# Fitting a nanobody to a Symploca helix-turn-helix regulator

The starting design is a 121-residue nanobody, modelled with its three CDRs and part of its framework against a helix-turn-helix transcriptional regulator from an unclassified Symploca.

Target, possibly a single domain: MMKNDIGVLGQVLTQQVLAQIEQDLTEVEANNPYKRQAKIIRFLREMKRLDQKQLGQLLGVDHSTISRYERLGCNDFKVICRLARIFGISLDVFSV

Starting nanobody: QVQLVESGGALVQPGGSLRLSCAASGFTVSDYAMRWYRQAPGKEREWVAGIAASGRVTSYEDSVKGRFTISRDDARNTVYLQMNSLKPEDTAVYYCAKPPERGGLSFDLYWGQGTQVTVSS

Computed backbone of the complex, before any changes:
Amino acid sequence: MMKNDIGVLGQVLTQQVLAQIEQDLTEVEANNPYKRQAKIIRFLREMKRLDQKQLGQLLGVDHSTISRYERLGCNDFKVICRLARIFGISLDVFSV
Amino acid sequence: QVQLVESGGALVQPGGSLRLSCAASGFTVSDYAMRWYRQAPGKEREWVAGIAASGRVTSYEDSVKGRFTISRDDARNTVYLQMNSLKPEDTAVYYCAKPPERGGLSFDLYWGQGTQVTVSS
Repeated sequence: MMKNDIGVLGQVLTQQVLAQIEQDLTEVEANNPYKRQAKIIRFLREMKRLDQKQLGQLLGVDHSTISRYERLGCNDFKVICRLARIFGISLDVFSV
Repeated sequence: QVQLVESGGALVQPGGSLRLSCAASGFTVSDYAMRWYRQAPGKEREWVAGIAASGRVTSYEDSVKGRFTISRDDARNTVYLQMNSLKPEDTAVYYCAKPPERGGLSFDLYWGQGTQVTVSS
């Protein structure tokens, strides 16, 4: 499983991110797994102090694509893998 | 012990209707955002619908909006999926799911055994 590639520190950070996000989710976001994922992507970008253009450059996509991910979620497994690597966390963070 | 038991799956003709039930035990359904998923042969399991813990907010995957309705009966600790205007592409095993406990060691959803829905002319 790719989440084991992040080591013990990555697993701890994963659990901490999930706990923080769960405190901040609205009822709608918690209810819809793609909206939950969208909020997580935004949270991680803001935690790293990146704007949407900067994250887009790291992913090889336009800022409007990042904006769409942060409203609707992302259904592209390759992008999800790259996000997990960029932020150093488990793929489980992004599960739908 | 958390248990989820789906039922109500059947063979139906296109355009038909079914109501699926998910009887839960070992937890209170109104404490959690409960969801339905489905898995067609040879495909990954996909999210279909969700109902918030409050019971007042529901959400749906785009291909089922307007045709499927998630609901629940708190007195019976049961979640439902009403499926109308069924299409052959709705053929799948349907699962209800409970999210994991907070602070636990597992991130896995709790699943039932599933119930088979087949839409065939």

Numbering is sequential along each chain, without an antibody scheme. CDR2 hydrogen-bonds to target E27 and N31, while CDR3 reaches target Q15, L18, E22 and D92. The binder's R35, Y37 and W47 cover target A30, N32 to Y34, and V96. All structures and binding effects here are computed, not measured.

Each variant is made from, and compared with, the reference: the best design so far.

## 1. G50Y/S59G

Problem: In CDR2, S59 and the backbone of G50 both hydrogen-bond to target N31. What follows from adding a ring at 50 and removing the side chain at 59?

Solution: The pair is predicted to be deleterious. No reliable pose emerges; crowding by tyrosine or loss of the serine hydroxyl could be responsible.

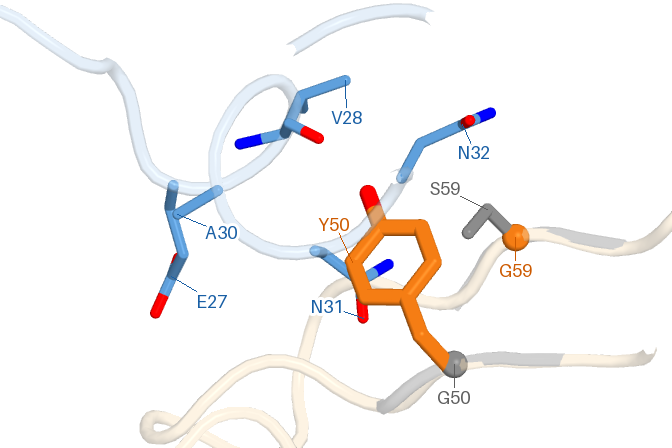
G50Y/S59G laid onto the reference pose near target N31 and N32, with old side chains gray, new ones orange and target residues blue. Each close-up shows one of several predicted models, with close polar atoms joined by dashes; the text follows the consensus of the predictions, so the two can differ.

## 2. G50E

Problem: Binder G50 meets target N31 through its backbone. How does glutamate fare here, with S59 intact?

Solution: The prediction is deleterious, and the binder's placement is uncertain. Together with the tyrosine variant, this suggests little room for a large side chain.

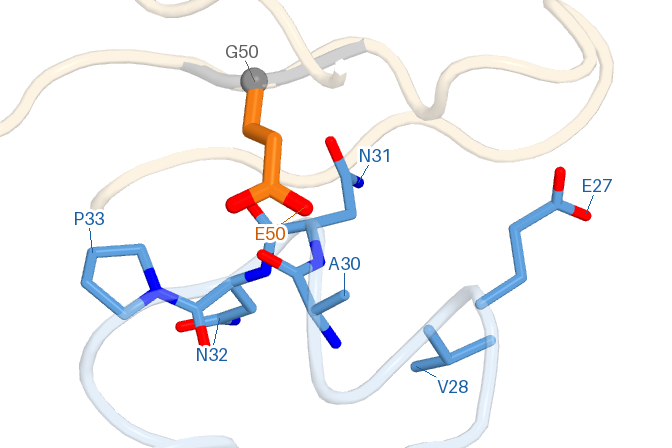
G50E laid onto the reference pose beside target A30, N31 and N32.

## 3. I51L/F107L

Problem: The backbone of CDR2's I51 bonds to target N31, and CDR3's F107 rests on target Q15, L18 and D92. What if both become leucine?

Solution: This is predicted to be beneficial and becomes the reference. L51 keeps the backbone bond, while L107 retains target L18 and D92 but leaves Q15. Leucine may fit that patch more comfortably than a ring, though neither mutation is tested alone.

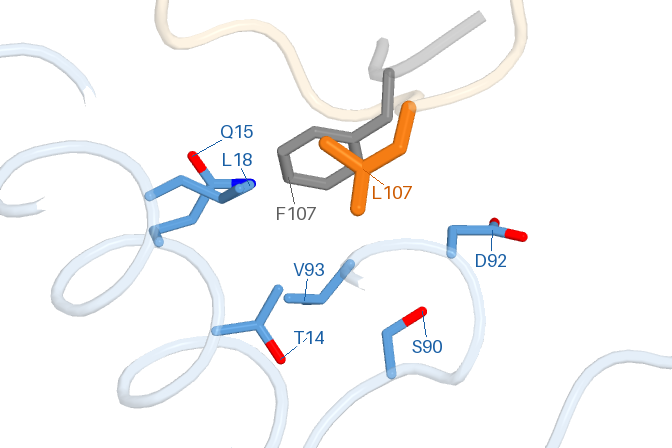
F107L beside target Q15, L18 and D92.

## 4. L51T/V57I

Problem: Binder L51 and V57 both make backbone bonds to target N31, and V57 lies against target E27 and V28. How do threonine and isoleucine compare?

Solution: They are predicted to be strongly deleterious. Without a trustworthy pose the cause stays open: threonine might weaken the loop's internal packing, or isoleucine might crowd the target.

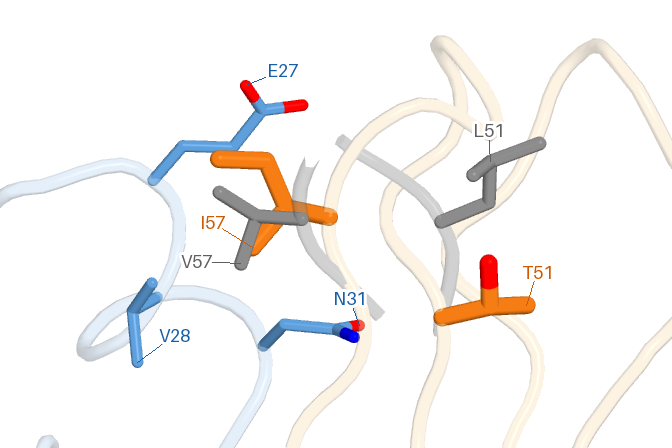
L51T/V57I near target E27, V28 and N31.

## 5. A33S

Problem: A33 in CDR1 only grazes target N31. Does adding a hydroxyl matter?

Solution: It is predicted to be beneficial, and A33S is carried forward. S33 has no lasting target contact, but binder S59 now rests against target N31. The effect may therefore be indirect.

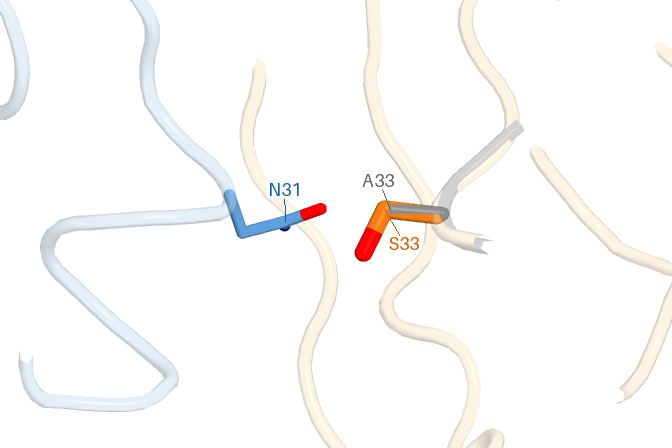
A33S beside target N31.

## 6. D108T/L109Y

Problem: In CDR3, D108 forms a salt bridge with target K3 and sits near the like-charged target D92. L109 has no stable target partner. What do threonine and tyrosine bring?

Solution: The predicted effect is beneficial, and both join the reference. T108 makes no steady contact, while Y109 lies against target S95. Relieved repulsion, new ring packing or both may outweigh the lost salt bridge.

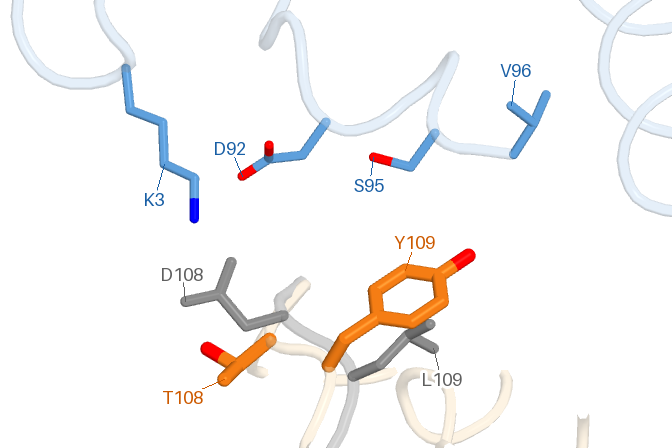
D108T/L109Y with target K3, D92, S95 and V96.

## 7. V57R/R102H

Problem: Binder V57 touches target E27, V28 and N31, and CDR3's R102 forms a salt bridge with target E22. What if arginine arrives at 57 and gives way to histidine at 102?

Solution: A strongly deleterious effect is predicted, with no dependable pose. Arginine may be too bulky at 57, and histidine, shorter and mostly uncharged, is unlikely to preserve the salt bridge.

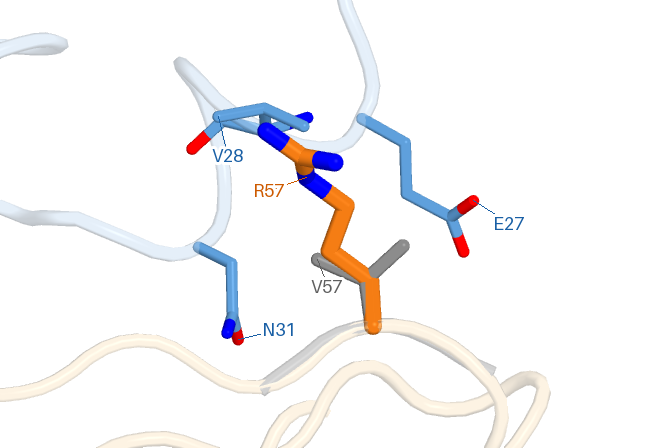
V57R laid onto the reference pose near target E27, V28 and N31.

## 8. A52S/S59N

Problem: In CDR2, A52 nestles against target E27 and N31, while S59 bonds to both backbone and side chain of N31 and touches target N32. How do serine and asparagine fare?

Solution: The variant is predicted to be strongly deleterious. Binder S52 and S33 gain hydrogen bonds to target E27 and N31 respectively, but N59 lacks the bond to N31's backbone. That particular bond may matter more than those added.

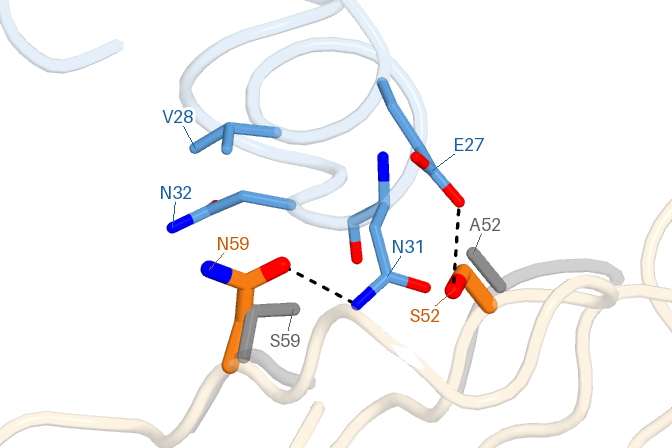
A52S/S59N beside target E27, N31 and N32.

## 9. S54I/L107V

Problem: CDR2's S54 hydrogen-bonds to target E27, and binder L107 leans on target L18 and D92. What happens with isoleucine and valine?

Solution: Together they are predicted to be strongly deleterious, and the complex cannot be placed with confidence. Isoleucine has no hydroxyl to offer E27, and valine may fall short of L18.

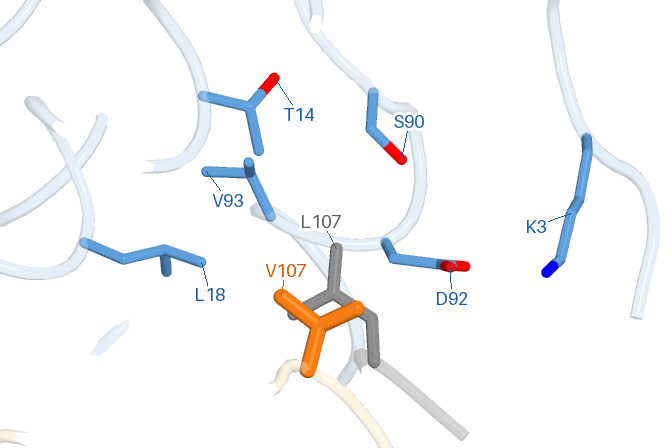
L107V near target L18, D92 and V93.

## 10. A52S/S54N

Problem: Binder A52 touches target E27 and N31, and S54 bonds to E27. What do serine and asparagine do beside this carboxylate?

Solution: The outcome is predicted to be deleterious. S52 keeps only its backbone bond to N31, N54 disengages, and binder R102 loses its packing against target E22. The alanine and serine pairing probably fits E27 more closely.

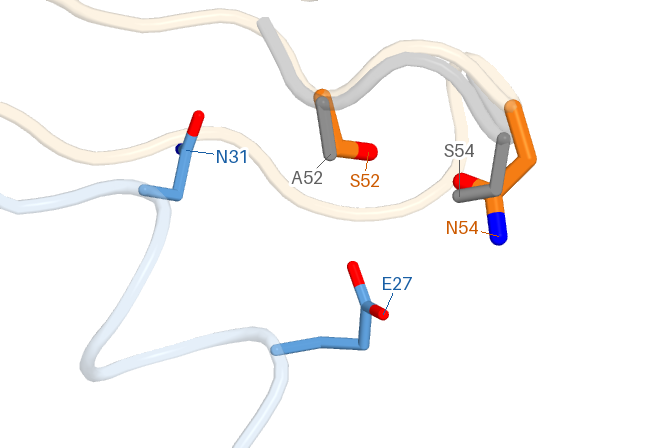
A52S/S54N beside target E27 and N31.

## 11. S54H/Y109T

Problem: Binder S54 bonds to target E27, and Y109 covers target S95. What if the first gains a ring and the second gives one up?

Solution: The prediction is strongly deleterious. Neither new residue holds a target contact, and a new salt bridge from binder R102 to target E27 apparently cannot compensate.

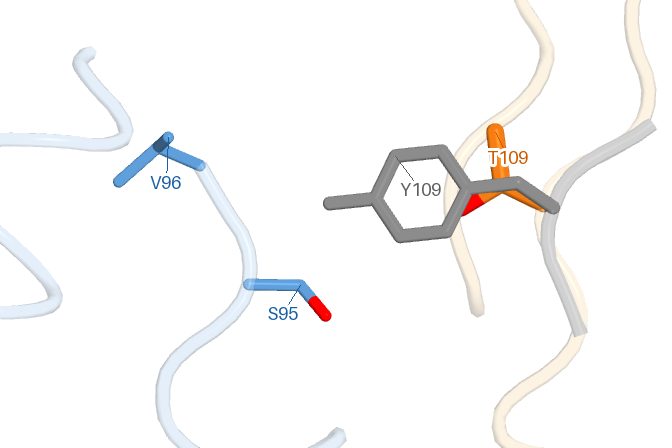
Y109T near target S95 and V96.

## 12. L51R

Problem: Binder L51 contacts target N31 through its backbone alone. Does switching its side chain to arginine matter?

Solution: It is predicted to be deleterious. R51 keeps its bond, but binder V57 loses its own backbone bond to N31. The side chain at 51 thus seems to help shape CDR2.

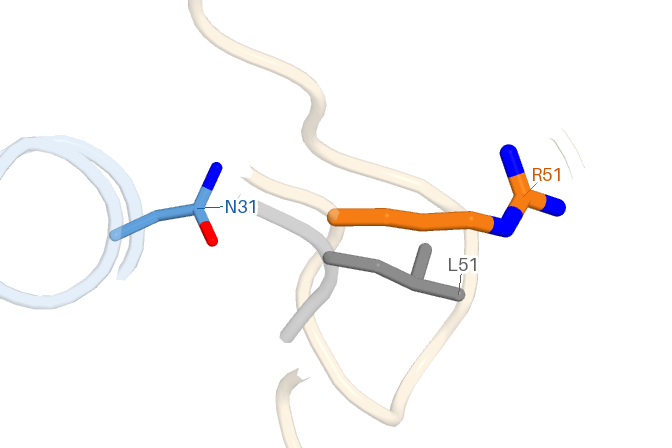
L51R beside target N31.

## 13. S54H/S59E

Problem: Binder S54 and S59 hydrogen-bond to target E27 and N31 respectively. How do histidine and glutamate serve in their place?

Solution: They are predicted to be strongly deleterious. E59 gains a salt bridge with target K35 and a hydrogen bond to target N32. However, binder positions 50, 51 and 59 stop bonding to N31, and A52 and H54 lose E27. The larger side chains may push CDR2 out of its seat.

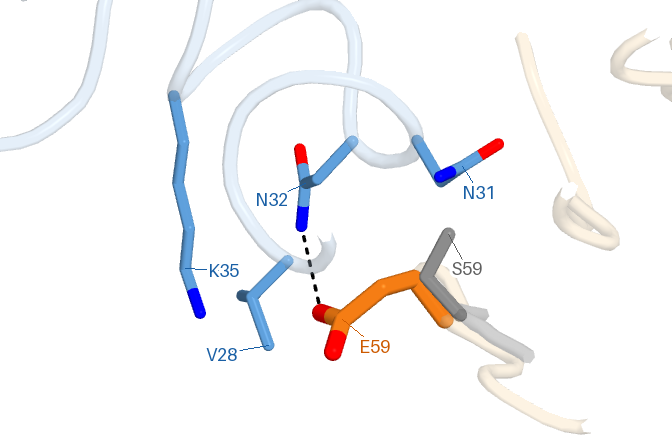
S59E among target V28, N31, N32 and K35.

## 14. G103Y/G104S

Problem: In CDR3, G103 has no persistent target contact and G104 just brushes target Q15. What comes of giving both a side chain?

Solution: A beneficial effect is predicted, making this the reference. Y103 rests on target E22 and bonds to its backbone, S104 stays free, and binder L105 now meets target Q15. Added contact and a stiffer loop could both contribute.

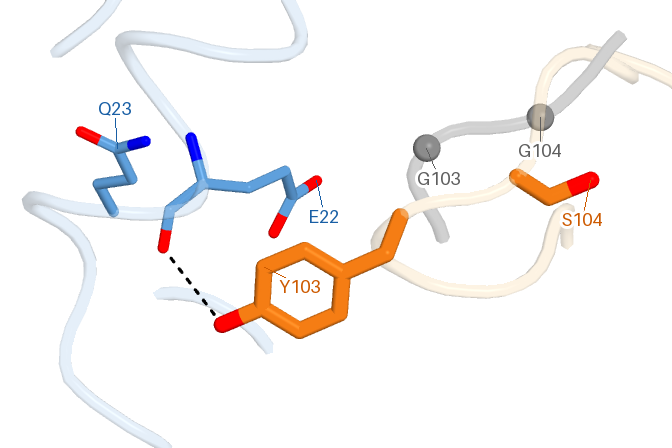
G103Y/G104S near target E22 and Q23.

## 15. L107S/Y109L

Problem: Binder L107 sits on target L18 and D92. Y109 touches target S95 and, in this reference, bonds to the backbone of target V96. What do serine and leucine change?

Solution: The pair is predicted to be strongly deleterious and yields no convincing pose. Serine probably sacrifices hydrophobic packing, and leucine has no hydroxyl for V96.

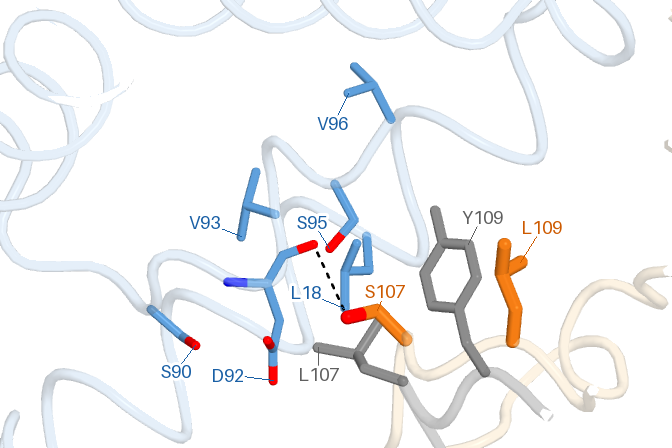
L107S/Y109L with target L18, D92, S95 and V96.

## 16. A52R/S59D

Problem: Binder A52 lies against target E27 and N31, and S59 bonds to N31. How does the site take a positive charge at 52 and a negative one at 59?

Solution: The result is predicted to be strongly deleterious, leaving the pose unresolved. Arginine may lack room despite the nearby acid, and aspartate's carboxylate cannot donate a hydrogen bond as serine does.

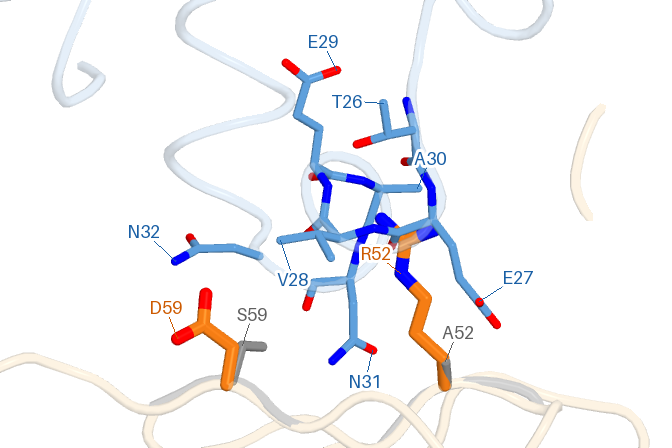
A52R/S59D laid onto the reference pose near target E27, N31 and N32.

## 17. Y109L

Problem: Binder Y109 engages target S95 and the V96 backbone. What does restoring the original leucine do on its own?

Solution: This mutation is predicted to be strongly deleterious. L109 holds no target contact, and binder R102 loses its packing on target E22 and its bonds to the backbone of target E22 and L25. Tyrosine, isolated here, appears to steady CDR3 well beyond its own contacts.

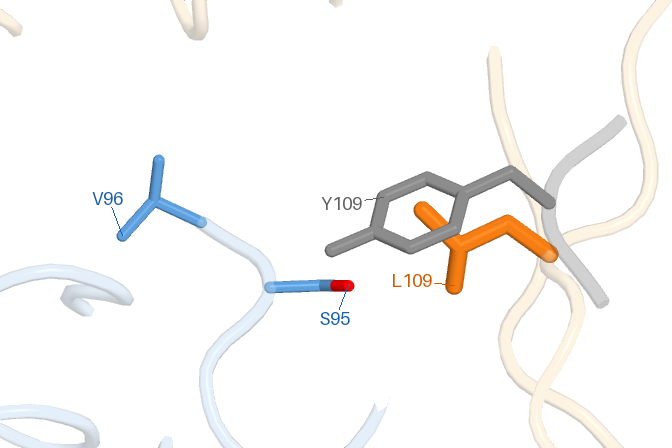
Y109L beside target S95 and V96.

## What the target wants

The best design is variant 14, carrying A33S/I51L/G103Y/G104S/F107L/D108T/L109Y. It is predicted to be far better than the start, with moderate confidence in its interface.

Final nanobody: QVQLVESGGALVQPGGSLRLSCAASGFTVSDYSMRWYRQAPGKEREWVAGLAASGRVTSYEDSVKGRFTISRDDARNTVYLQMNSLKPEDTAVYYCAKPPERYSLSLTYYWGQGTQVTVSS

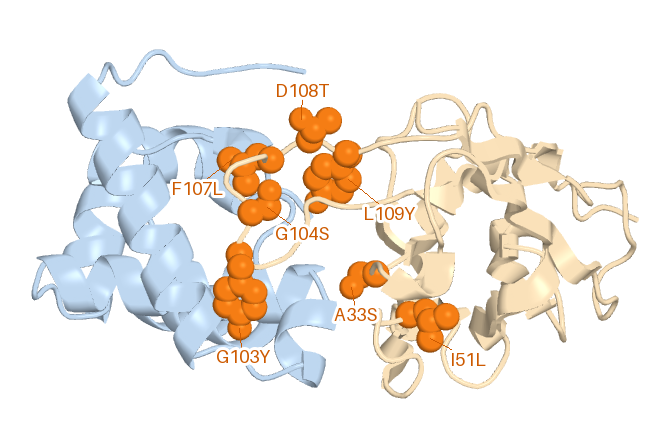
The final complex, with the target pale blue, the binder pale orange and side chains changed from the start as orange spheres.

Around target E27 and N31, the predictions favor a compact CDR2: glycine at 50, alanine at 52, valine at 57 and serine hydroxyls at 54 and 59, probably supported by a hydrophobic residue at 51. Framework aromatics Y37 and W47, never varied here, cover target V96 and N32 to Y34.

In CDR3 they favor arginine at 102 and tyrosine at 103 against target E22, leucine at 107 against target L18, and, most clearly, tyrosine at 109 against target S95 and V96. Much of this evidence comes from paired mutations, so individual shares remain uncertain.

They disfavor bulky or charged replacements in CDR2, side chains smaller than leucine at 107, and loss of the tyrosine at 109. New hydrogen bonds or salt bridges do not appear to repay a disturbed fit around target N31.